Biochemist: An arginine stands out on a loop at this site, offering both a positive charge and a long stem to pack against. The target is a protein-tyrosine-phosphatase from Robbsia.

Target sequence: MFNKILIVCHANICRSPMAEALFQASEQVRTRGIVVHSAGLHARDGQEADHVVARLLAERDIDVSAHRSRRITTEMVQDAQLVLVMEERQIREVSDLDPSSRGKVHLLGKWLNVEIYDPYRQAESVYRGSAELVEQSVENWIKKIC

Starting binder: RRSIRERLRRLERRFPVENPEEVVERFLRRFSRRELERLLSNFARSLILNDDPEEAREEFLEVVRRVNQ

Predicted structure:
Amino acid sequence: MFNKILIVCHANICRSPMAEALFQASEQVRTRGIVVHSAGLHARDGQEADHVVARLLAERDIDVSAHRSRRITTEMVQDAQLVLVMEERQIREVSDLDPSSRGKVHLLGKWLNVEIYDPYRQAESVYRGSAELVEQSVENWIKKIC
Amino acid sequence: RRSIRERLRRLERRFPVENPEEVVERFLRRFSRRELERLLSNFARSLILNDDPEEAREEFLEVVRRVNQ
């Protein structure tokens, strides 16, 4: 049973805050009491979500103004039953941080067989493309764990 | 409640390895009890989750390689 999910990206300002918010907005996730958090492998603590990401989520009636980035820790990884990363190399980065995490680290895009590229500082169309992959990936994970 | 040794043996029946009892002993030496409980729980959940266990097998064999070094 999956009760705690950690979403991980590079900086915890674009991809993982969006995925976290989309999981948290799901009635299925709330009904099952699944706790979802996010962190970044190379994050600075205390940063807001990316402005474009916040606007895209606002289009979906989701408010992420309270999001503050945080650097991933070994304790966060150990506490989660499922760790979802954006890119294949990030599986190794999480494993290096906590070797006992092997077996619970998967791509967010696993069910679409894709990696989710970082839209940071690119054109808004790149943000929208990345967001679409995140949204579809979150939906697929909800189907698998709920 | 099954012991950690028995849980490791069950996992080795699912993902066969050379010298399985030696591998069990190497796991016990390399990892703390809490780390072993986490690893065993991870693989149990992964097998329930995946339609294709190839990913779980690859992750398990990687841990086996590390304990054999």

Structural biologist: That arginine is the target's R102, which faces the binder's third and fourth helices. All structures and binding outcomes here are computed, not measured.

Biochemist: Each step makes a swap in the reference, the best binder so far. Is N50D expected to raise or lower affinity?

Structural biologist: Expected to raise it. In the loop between those helices, N50 hydrogen-bonds to the target's K110. Aspartate makes that a salt bridge and also packs against the target's W111. Adding charge at the same length probably outweighs the loss of the salt bridge from binder D51 to target K144. N50D joins the reference.

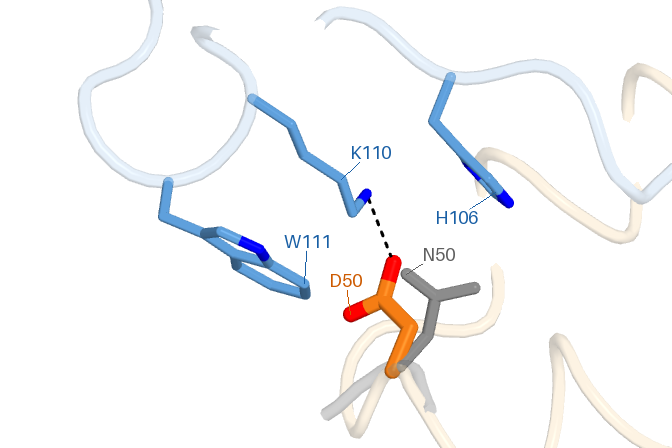
N50D near the target's H106, K110 and W111, with the old side chain gray, the new one orange and target residues blue. Each close-up shows one of several predicted models, with close polar atoms joined by dashes; some don't hold up in repeat predictions, and the text doesn't count them.

Biochemist: Is L39I predicted to improve on the reference?

Structural biologist: No, it is a long way backward. L39, on the third helix, rests against the target's S100 and R102, and with isoleucine no reliable complex emerges. Branching nearer the backbone may spoil both the fit and the helix.

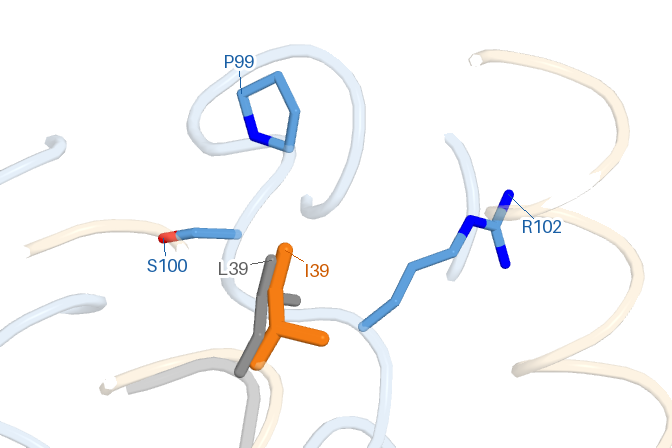
L39I beside the target's P99, S100 and R102.

Biochemist: Does the A56V variant hold the target as well?

Structural biologist: No, it is predicted to hold less well. Neither residue at this fourth-helix position keeps steady contact with the target. Yet the binder loses R45's hydrogen bond to the M1 backbone, E55's to H106, and D50's packing on W111. The extra bulk may nudge the helices out of alignment.

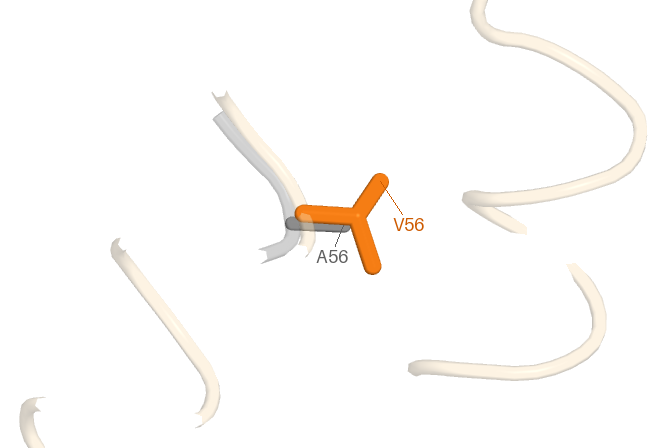
A56V, with no target residue near enough to draw.

Biochemist: Quick check on I48K: gain, loss or wash?

Structural biologist: A large predicted loss. I48, on the third helix, packs against the target's M1, while the lysine variant has no dependable placement. A charge probably suits this greasy contact poorly.

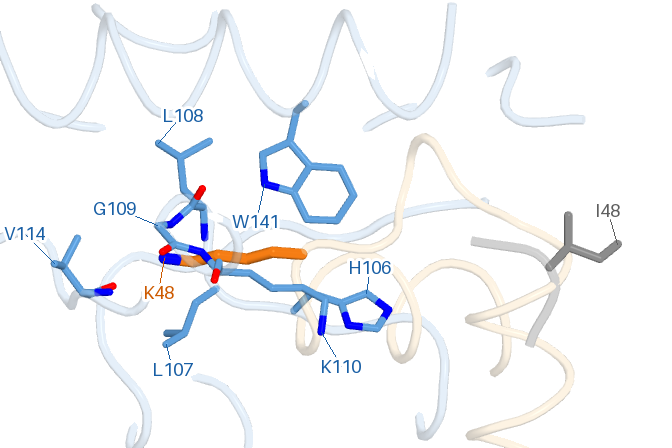
I48K overlaid on the earlier design's pose, near target residues including H106, K110 and W141.

Biochemist: Should D50E strengthen or weaken binding?

Structural biologist: It is expected to weaken it sharply. Loop residue D50 pairs with the target's K110 and touches W111, but glutamate leaves the docking uncertain. The charge is unchanged and the similarly short asparagine is tolerated, so length is the likely problem.

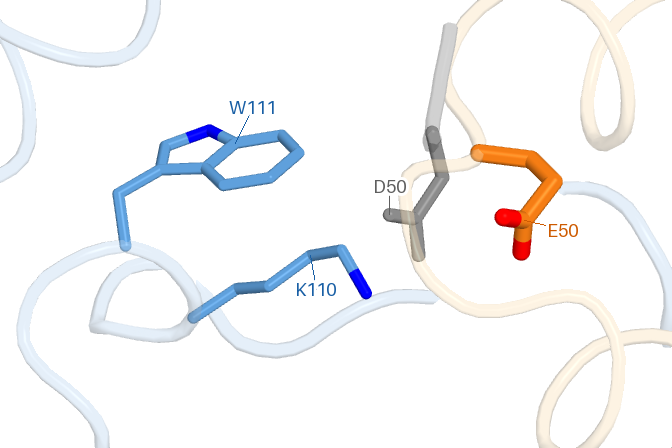
D50E beside the target's K110 and W111.

Biochemist: Is R65E an advance on the reference?

Structural biologist: No, a major predicted setback. R65, on the fourth helix, has no lasting target contact, yet the variant yields no trustworthy complex. The contacts don't explain it.

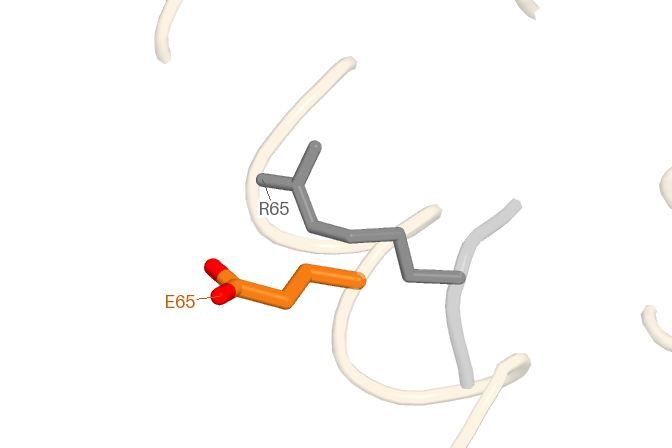
R65E, with no target residue within drawing range.

Biochemist: With R66Y, is the grip as good as before?

Structural biologist: Yes, and predicted to be far better. R66, on the fourth helix, sits close to the target's R102, positive against positive. Tyrosine removes that pairing and packs on the target's P99, and aromatic rings suit proline well. Binder F31 also reaches P99 and F43 meets R102, although E35 now lies near the like-charged D98. Less repulsion and more packing plausibly account for the gain. R66Y is carried forward.

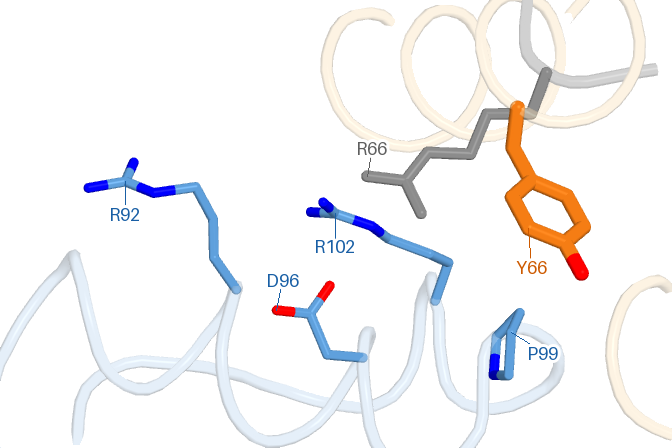
R66Y with the target's R92, D96, P99 and R102.

Biochemist: And N42D: gain, loss or wash?

Structural biologist: A heavy loss, as modelled. From the third helix, N42 hydrogen-bonds to the backbone of the target's S100 and R102. Aspartate still lies against G103 and K104 but loses those bonds, probably because it lacks the amide's donor hydrogens. The D51 bridge to K144 returns, but binder F43, L49 and D50 lose their packing on R102, H106 and W111, respectively.

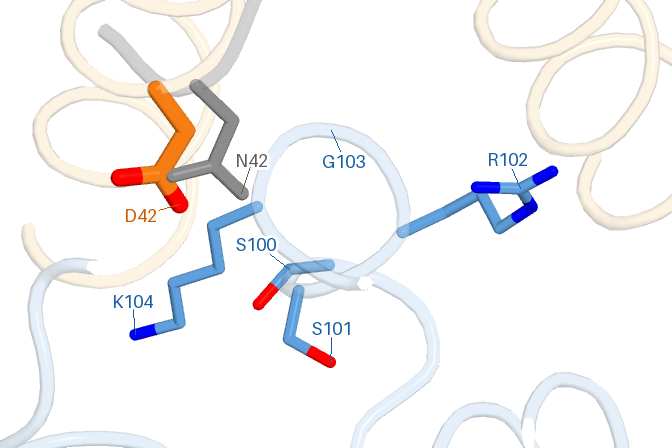
N42D against the target's S100 to K104.

Biochemist: Is R30K expected to help or hurt affinity?

Structural biologist: Expected to help. Neither arginine nor lysine at this second-helix position touches the target consistently, so the contacts offer no reason. The reference now carries N50D, R66Y and R30K.

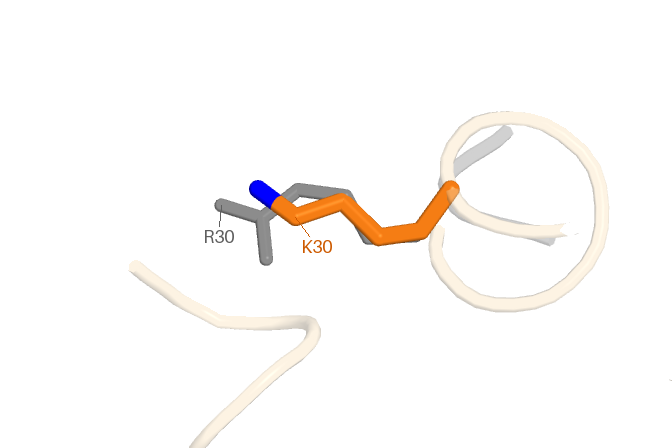
R30K, with no target residue close enough to show.

Biochemist: Does L39P come out ahead of the reference?

Structural biologist: No, it is predicted to fall far behind. In place of leucine's packing on the target's S100 and R102, there is no credible docking. Proline lacks the backbone hydrogen a helix needs and may kink this one. Together with isoleucine, it suggests that the position needs leucine's shape on a regular helix.

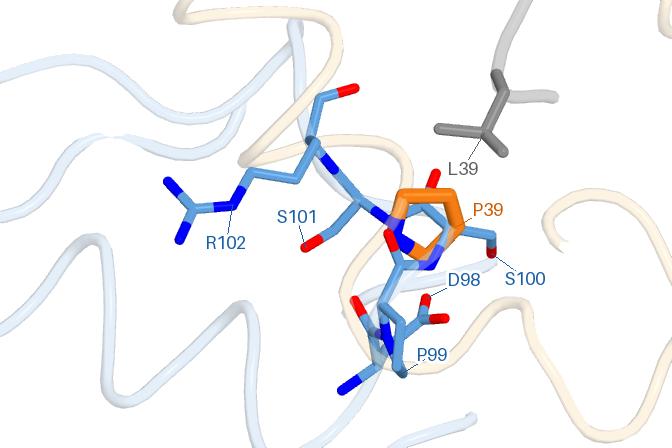
L39P overlaid on the earlier design's pose, beside the target's D98 to R102.

Biochemist: Does N42D hold on as well when K30 is present?

Structural biologist: No, the predicted hold is again much weaker. Aspartate stays against the target's G103 and K104 without asparagine's backbone bonds. This time binder R38 loses Q78, L39 loses R102, and L49 again loses H106. The repeated result points to the amide as an anchor.

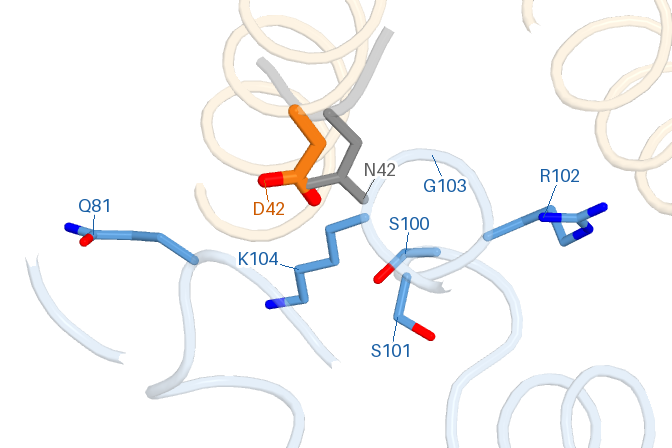
N42D with the target's Q81 and S100 to K104.

Biochemist: What is the verdict on E55Y?

Structural biologist: A predicted wash. E55, on the fourth helix, hydrogen-bonds to the target's H106 and forms a salt bridge with K110. Tyrosine instead packs on G103 and H106 and bonds to the V105 backbone, while binder E59 gains packing and a backbone bond at G103. The trade appears even, and E55 stays.

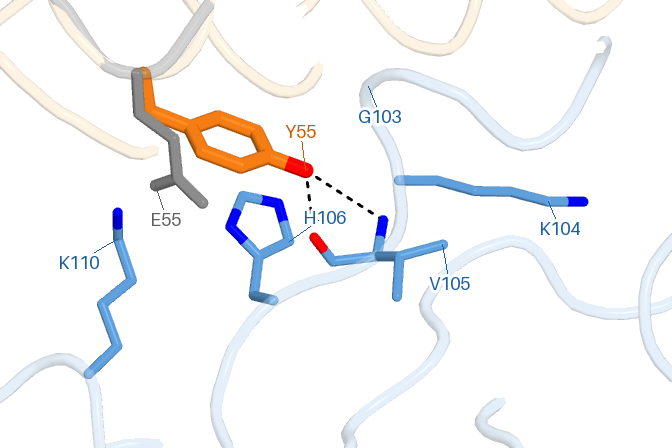
E55Y near the target's G103 to H106 and K110.

Biochemist: Is R38Y likely to enhance or reduce affinity?

Structural biologist: It is expected to reduce it greatly. R38, on the third helix, lies against the target's Q78, and tyrosine gives no convincing bound arrangement. A rigid ring may fit badly where a flexible, charged chain can adapt.

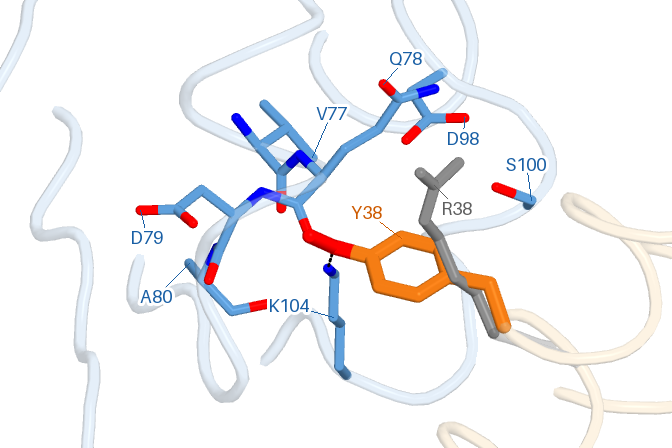
R38Y among target residues including Q78, D79, D98 and S100.

Biochemist: Is R45K predicted to beat the reference?

Structural biologist: No, they are roughly equal. R45, on the third helix, hydrogen-bonds to the target's M1 backbone and packs on F2 and Q81. Lysine keeps the bond and F2, trading Q81 for packing on M1. Binder D50 gains packing on K110, while L49 loses F2. Either long, positive donor seems to serve, and R45 remains.

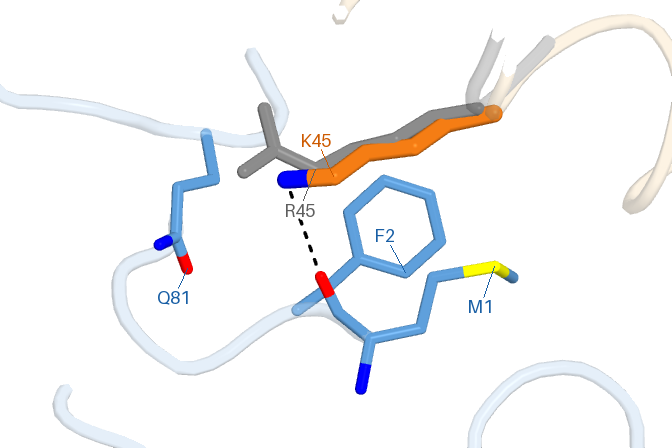
R45K beside the target's M1, F2 and Q81.

Biochemist: Does the V63K variant keep its hold?

Structural biologist: No, its modelled hold is far poorer. V63, on the fourth helix, packs against the target's R102, and with lysine the binder finds no clear placement. Replacing a compact nonpolar group with a positive charge beside that arginine probably causes repulsion.

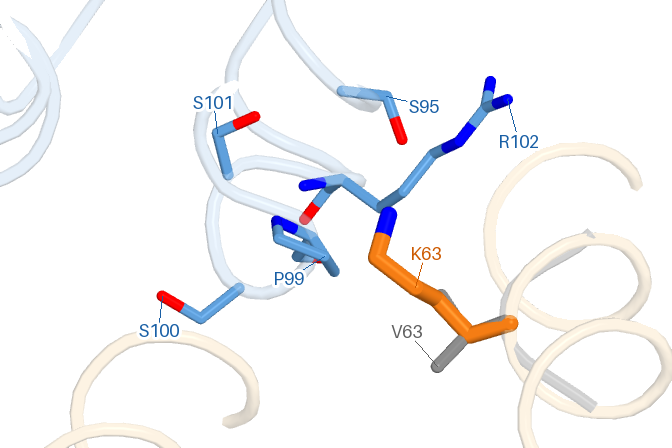
V63K overlaid on the earlier design's pose, near the target's S95 and P99 to R102.

Biochemist: Is E35A a gain, a loss or a wash?

Structural biologist: A wash, by prediction. E35, on the third helix, packs on the target's S100 but sits near the negative D98. Alanine removes that charge and only grazes S100. Binder R38 gains a hydrogen bond to S100, and L49 loses F2. Relieved repulsion may offset lost packing, and E35 stays.

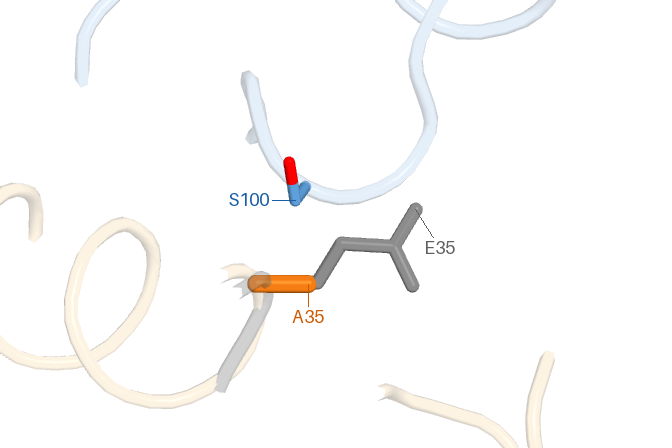
E35A next to the target's S100.

Biochemist: Which design is best overall?

Structural biologist: The one with R30K, N50D and R66Y. It is predicted to bind far better than the start, with a confidently modelled interface.

Final binder: RRSIRERLRRLERRFPVENPEEVVERFLRKFSRRELERLLSNFARSLILDDDPEEAREEFLEVVRYVNQ

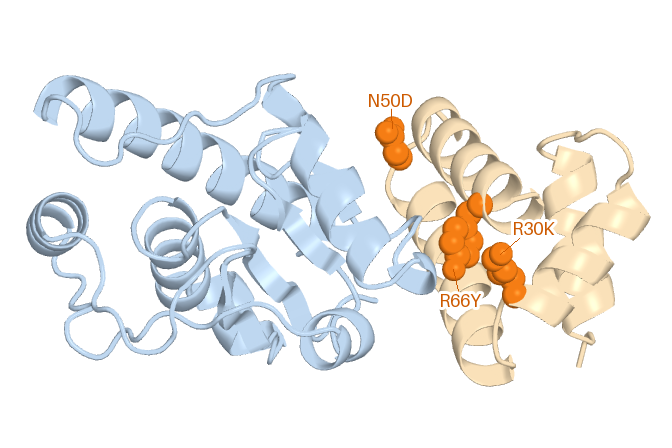
The whole final complex, with the target pale blue, the binder pale orange and the side chains that differ from the start as orange spheres.

Biochemist: So what does this target want from a binder?

Structural biologist: Around the target's P99 to K104, the predictions favor N42's amide for backbone bonds, L39, F43 and V63 for nonpolar packing, and Y66 and F31 against P99. Acidic E59 and E62 flank R102. Toward the target's M1, F2, H106, W111 and W141, they favor hydrophobic I48 and L49, with arginine or lysine at binder position 45. The target's K110 is best met by a short aspartate at 50, and Q78 by R38. There is latitude for glutamate or tyrosine at 55, and glutamate or alanine at 35.

The predictions disfavor positive charge beside R102 or at 48, an acid at 42, extra length at 50, isoleucine or proline at 39, and tyrosine at 38. Positions without steady target contact matter too: the favored binder has K30, a small A56 and R65.